A methionine at the very start of the chain, a flexible, nonpolar residue in a loop, is the most distinctive feature of this site on a DUF1877 family protein from Neisseriaceae. The binder is an antibody Fv. All structures and binding outcomes here are computed predictions rather than experimental measurements.

Target sequence: MGMYAEYRAYDDERLAQLKKMNLDDLYDAFEEENEDDSVPVVDVDKMWDALHFILTGVSASEPIEDDLLSIAIVGDKELIKDSEIFTAYIPADVLPKVVAAMEAVDFPAKIAEKPFSLLHKNDIYPSIWEEDDDDELEEIAEELSEHFENLLEFYRECAANQYNVAISIC

Starting design: VH: EVHLQQSGPELVKPGASVKMSCKTSGYSFRRNSMHWMKQSHGKSLEWIGGIRPNTRSTTYNQKFKVRATLTVGRSSSTAYMDLRSLTSEDSAVYYCVRQGLLRASGLDVWGAGTTVTVSS VL: DIVLTQSPGSLTVSLGQRATISCRASESLTKLGSVLLHWYQQKPGQSPKLLIYRASSPAFGIPARFNGSGSGTDFALTINPVEADDVATYFCQQSLLVPATFGGGTKLEIK

Binder residues carry the label VH or VL and are numbered sequentially along each chain, not by an antibody convention. Residues without a chain label belong to the target. In the starting model, VH H35, VH W47, VH L107, VL V98 and VL A100 gather around M1. CDR-H3 reaches Y27, F30 and C170, while CDR-L1 lies against W48 and F86. Each candidate is built on the current lead and compared with it, beginning with the starting design.

What happens when VL L32A, in CDR-L1, is combined with VL A100H, in CDR-L3?

Result: The pair is strongly disfavored by the calculation, and the starting design remains the lead. VL L32 had rested against W48, S61, F86 and I169, and VL A100 against M1. The candidate cannot be placed reliably on the target, so its contacts are unknown. Alanine removes most of a side chain from a largely hydrophobic patch, while histidine adds a polar ring beside the methionine. Either could be responsible.

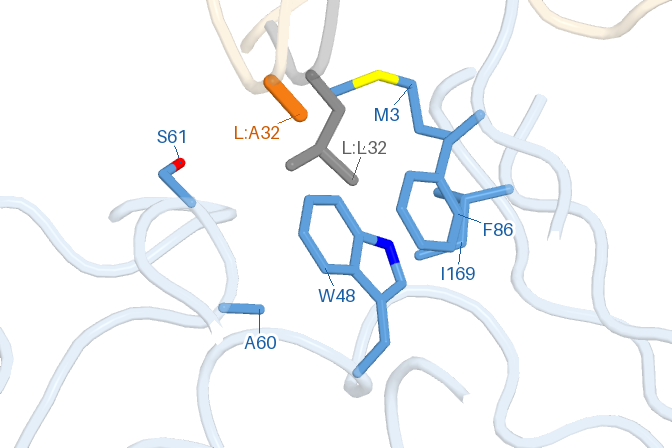
VL L32A near M3, W48, A60, S61, F86 and I169, with the old side chain in gray, the new one in orange and target residues in blue. Throughout, dashed lines are the polar contacts of just the one model drawn; the description keeps to bonds found in a majority of the models.

What is the effect of VH L107M, in CDR-H3, together with VL K31H, in CDR-L1?

Result: Predicted binding is essentially unchanged, and neither mutation is kept. VL H31 lies against M3, W48 and Y125 just as the lysine did, which suggests that the position serves mainly for packing. VH M107 loses the leucine's hold on M1. Elsewhere, VH Q99 gains a hydrogen bond to the M1 backbone, and VH R103 engages D24 through a salt bridge and a backbone hydrogen bond. Gains and losses may offset each other.

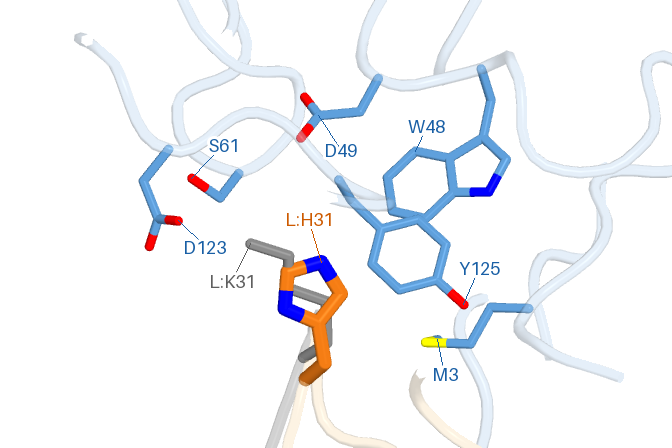
VL K31H with the target's M3, W48, D49, S61, D123 and Y125.

How does the CDR-H3 mutation VH L101I compare with the current lead?

Result: Predicted affinity is higher, and this candidate becomes the lead. The leucine lay against E31, whereas the isoleucine lies against Y27 on the same helical stretch. The two side chains are equal in size, but isoleucine branches closer to the backbone. That shape may steer it toward the aromatic ring, a more natural partner for a hydrocarbon than glutamate is.

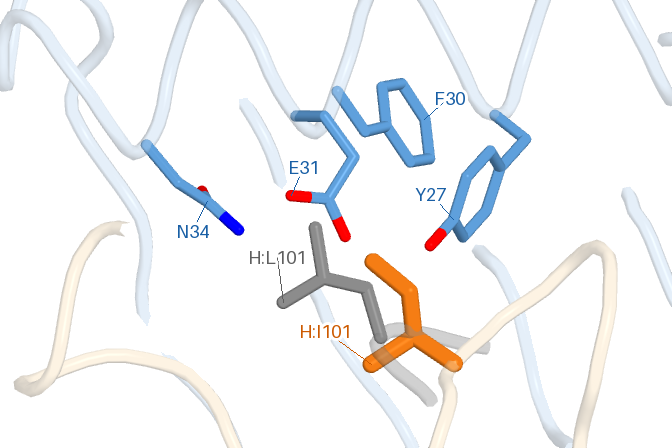
VH L101I beside Y27, F30, E31 and N34 of the target.

What does VL L97W do in CDR-L3?

Result: This candidate ranks worse and is set aside. The leucine packed against Y125 and P126. Tryptophan keeps Y125 but trades P126 for S127. The salt bridge from VH R31 to D37 and the contact of VL L32 with S61 also disappear, while VH Q99 and VH R103 gain hydrogen bonds to the backbones of M1 and D24, respectively. The large ring probably fits this target loop less well and nudges the rest of the interface.

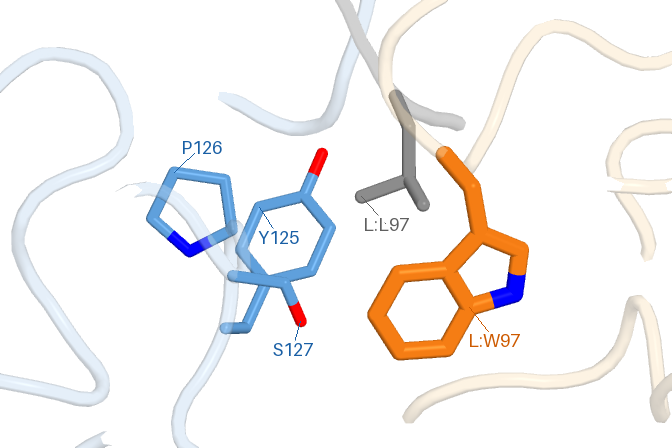
VL L97W against the target's Y125, P126 and S127.

How do the neighboring CDR-L1 mutations VL K31L and VL L32M fare together?

Result: The calculation finds little difference, so the current lead stands. VL L31 retains the lysine's partners, M3, W48 and Y125, another hint that a charge is dispensable there. VL M32 keeps W48, S61 and F86, and touches A60 in place of I169. VH Q99 again bonds to the M1 backbone. Methionine is nonpolar and close to leucine in size, which plausibly lets it do much the same job.

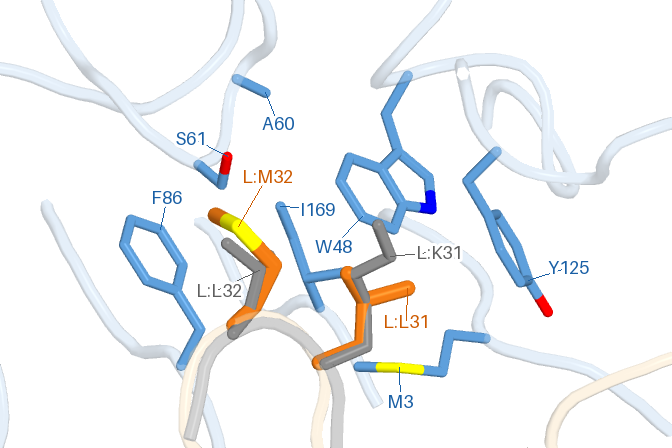
VL K31L and VL L32M among M3, W48, A60, S61, F86, Y125 and I169.

What follows from pairing VL G33F, in CDR-L1, with VL L96W, in CDR-L3?

Result: The combination is computed to be highly unfavorable and is dropped. VL G33 only grazed E84, while VL L96 packed against M3 and Y125 and made a backbone hydrogen bond to Y125. No dependable binding arrangement emerges for the candidate. Added bulk could crowd either position, and replacing glycine could also restrict the loop's shape, but the two effects cannot be separated.

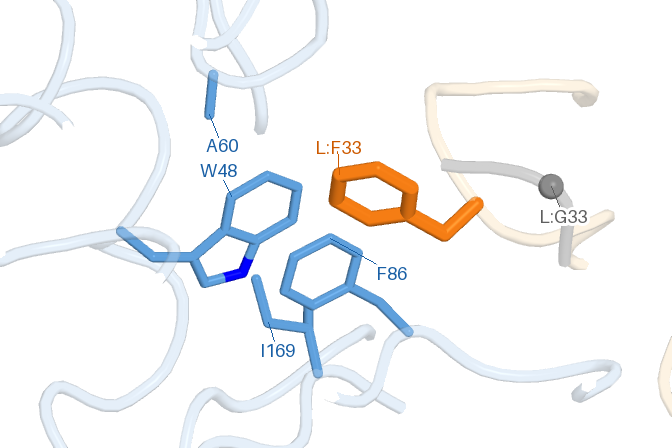
VL G33F shown with W48, A60, F86 and I169 of the target.

How does the design respond to VH R103F in CDR-H3?

Result: The mutation is favored by the calculation and joins VH L101I in the new lead. The arginine, which formed a salt bridge with E6 in the starting model, was resting against Y27 in the previous lead. Phenylalanine only brushes C170, while VH I101 gains contacts with F30 and E31. The ring's own contacts do not explain the gain, which may come from the loop settling differently against the helix.

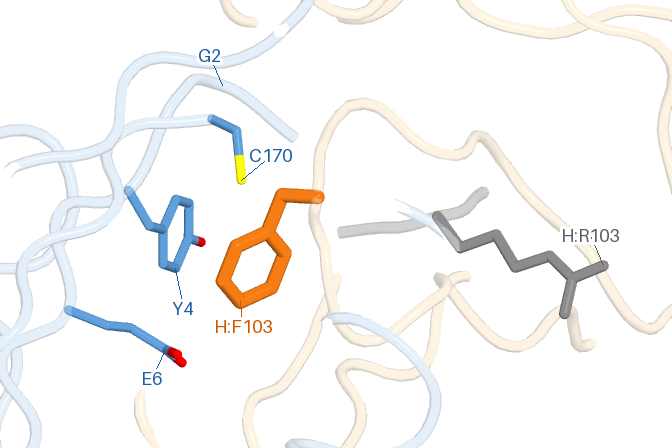
VH R103F near G2, Y4, E6 and C170, with the old binder superimposed on the new pose.

What comes of making VH Q99E and VH S105R together in CDR-H3?

Result: Predicted binding is improved, and both mutations are carried forward. VH Q99 made only a glancing contact with M1, whereas the glutamate packs against it and hydrogen-bonds to its backbone. VH S105 had no lasting partner, but the arginine forms a salt bridge with D24 and lies against Y27. A carboxylate suits the backbone nitrogen at the start of a chain, and arginine offers both charge for aspartate and a long surface for tyrosine. Neither mutation can be given the credit alone.

The loop also rearranges. VH I101 leaves Y27, F30 and E31, and VH L102 picks up E31. In this new lead, VH F103 sits among L23, L26, Y27, F30 and I85, a hydrophobic setting well suited to its ring.

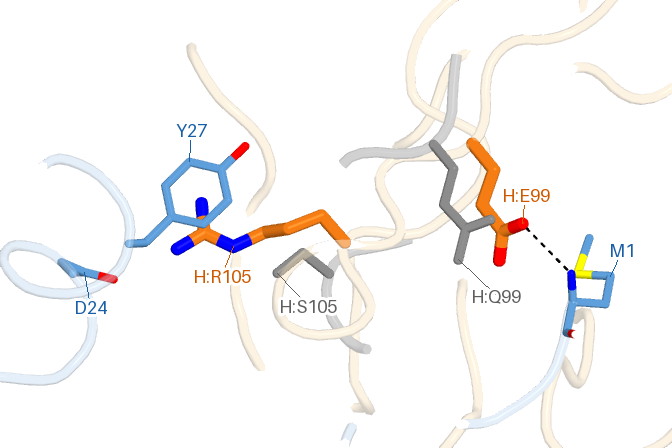
VH Q99E and VH S105R with the target's M1, D24 and Y27.

What is the outcome of VL L32R in CDR-L1?

Result: Predicted affinity is much lower, and the leucine stays. Arginine still touches W48 and F86 and adds a hydrogen bond to the A60 backbone, but it gives up S61 and I169. CDR-H3 shifts as well: VH R105 leaves D24 and Y27 for Y4 and the G2 backbone, and VH A104 moves from C170 to Y27. The new hydrogen bond seems poor compensation for bringing a charge into a nonpolar patch.

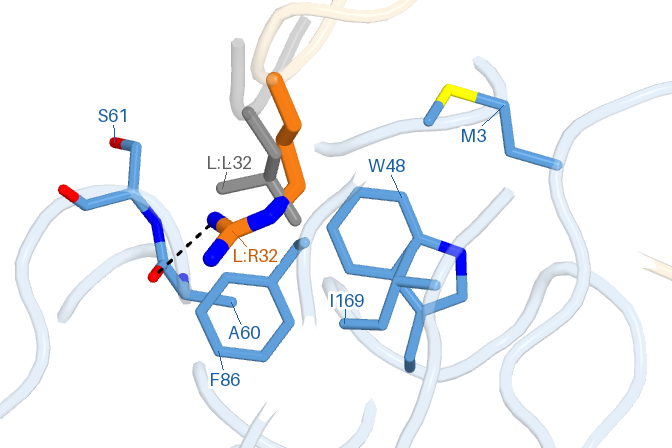
VL L32R alongside M3, W48, A60, S61, F86 and I169.

Where does the CDR-H3 mutation VH L107F leave the design?

Result: Predicted binding stays about the same, and the mutation is not adopted. The leucine touched M1, but phenylalanine finds no consistent partner, and VL V98 gains contact with M1. Methionine at this position also lost M1 in a candidate with no net change. This particular contact therefore looks expendable, perhaps because several other binder residues surround M1.

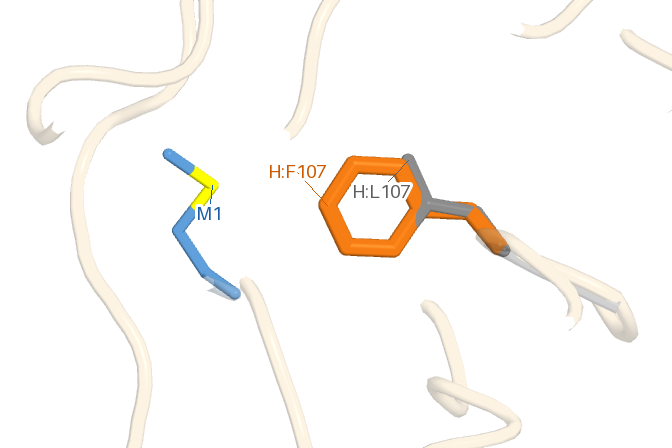
VH L107F and the target's M1.

How does VH R105H, in CDR-H3, rank against the current lead?

Result: It ranks worse, so arginine is retained. Histidine touches C170 instead of pairing with D24 and lying against Y27. The hydrogen bonds from VH E99 to the M1 backbone and from VL S57 to E84 are also lost. Histidine is shorter and mostly uncharged, so the result suggests that reach and positive charge both help here.

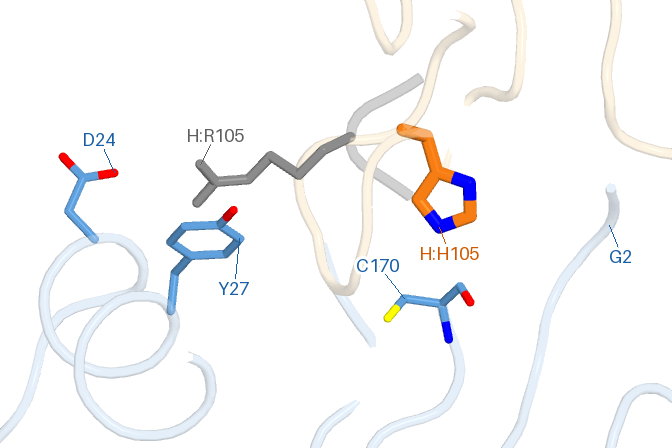
VH R105H shown with G2, D24, Y27 and C170.

What does the calculation make of VL L32K in CDR-L1?

Result: It strongly disfavors the mutation, and the current lead is kept. The leucine's packing against W48, S61, F86 and I169 gives way to a model too uncertain to interpret. Arginine and lysine have each fared badly as single mutations, whereas methionine was tolerated in a pair. The likely requirement is an uncharged, nonpolar side chain of about leucine's size.

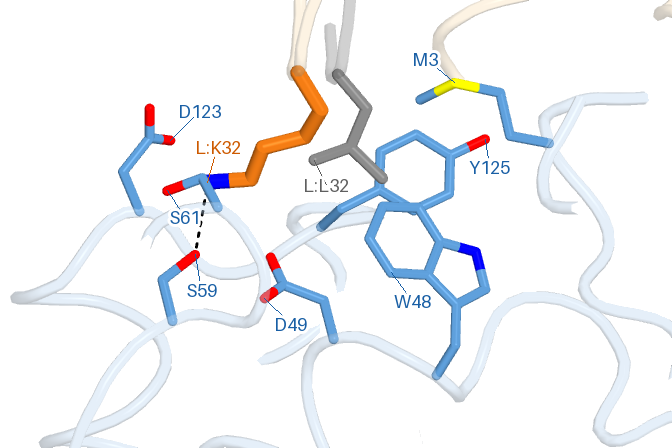
VL L32K with the target's M3, W48, D49, S59, S61, D123 and Y125.

What is the consequence of VH F103Y in CDR-H3?

Result: Predicted binding is sharply reduced, and phenylalanine stays. The ring leaves L23, L26, Y27, F30 and I85 and instead meets Y4 and C170. VH I101 returns to F30 and E31, VH L102 trades E31 for C170, and VH E99 stops packing against M1. Tyrosine differs only by a hydroxyl, which probably finds neither room nor a hydrogen-bonding partner in the hydrophobic cluster.

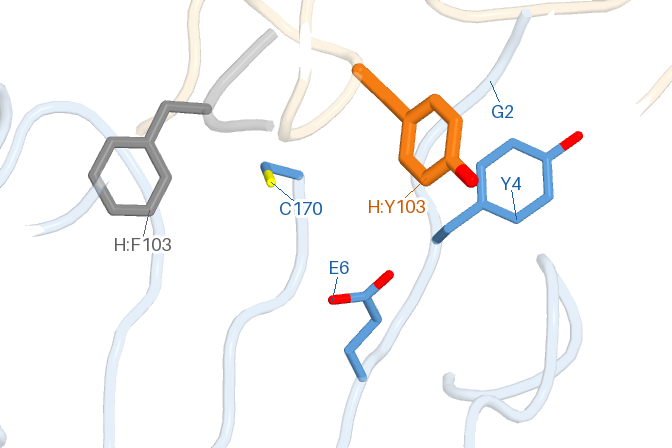
VH F103Y near G2, Y4, E6 and C170, with the old binder superimposed on the new pose.

How does the CDR-L3 mutation VL A100W fare?

Result: The candidate ranks far worse and is discarded. Tryptophan touches M1 as alanine did, but VH E99 and VH L107 no longer pack against that residue, and VL S57 loses its hydrogen bond to E84. A new salt bridge from VL K31 to D49 does not make up the difference. The large ring probably crowds M1 away from its other partners. That would also fit the earlier candidate containing VL A100H, although it carried a second mutation.

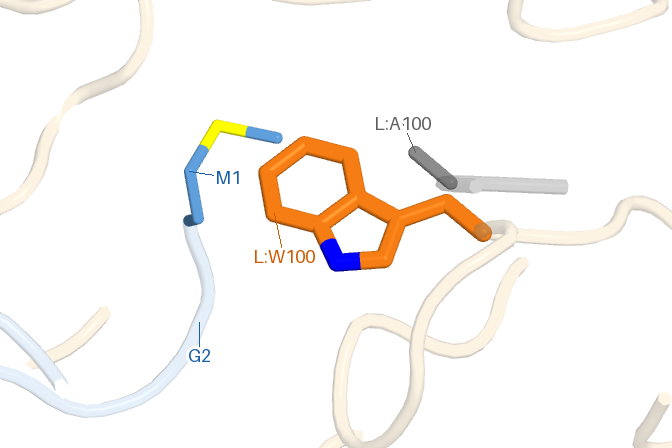
VL A100W next to M1 and G2 of the target.

The best design overall carries VH Q99E, VH L101I, VH R103F and VH S105R, all in CDR-H3, with VL unaltered. It ranks far better than the starting design, and its interface is predicted with confidence. VH I101 ends up against Y4, so the contact that accompanies a gain need not survive later mutations.

Final design: VH: EVHLQQSGPELVKPGASVKMSCKTSGYSFRRNSMHWMKQSHGKSLEWIGGIRPNTRSTTYNQKFKVRATLTVGRSSSTAYMDLRSLTSEDSAVYYCVREGILFARGLDVWGAGTTVTVSS VL: DIVLTQSPGSLTVSLGQRATISCRASESLTKLGSVLLHWYQQKPGQSPKLLIYRASSPAFGIPARFNGSGSGTDFALTINPVEADDVATYFCQQSLLVPATFGGGTKLEIK

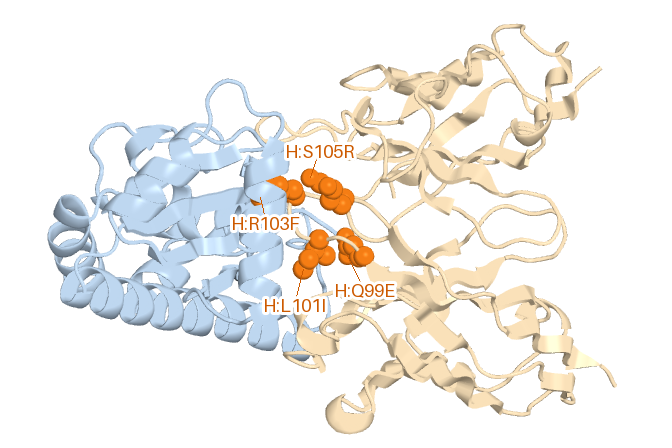
The whole final complex, with the target in pale blue, the binder in pale orange and the side chains that differ from the start as orange spheres.

Against this target, the predictions favor nonpolar side chains on two hydrophobic patches: phenylalanine at VH 103 for L23, L26, Y27, F30 and I85, and leucine or possibly methionine at VL 32 for W48 and F86. They favor isoleucine over leucine at VH 101, leucine over tryptophan at VL 97, and a small residue at VL 100 beside M1. Glutamate at VH 99, bonding to the M1 backbone, and arginine at VH 105, pairing with D24, are favored together. Salt bridges from VH R52 to D43 and D45, VH K65 to E136 and VL R54 to E84 are present in both the first and final models, though their contribution is untested. VL 31 and VH 107 appear tolerant. The predictions argue against a positive charge at VL 32, a hydroxyl on the VH 103 ring, histidine at VH 105, tryptophan at VL 100, and large aromatics introduced together at VL 33 and VL 96.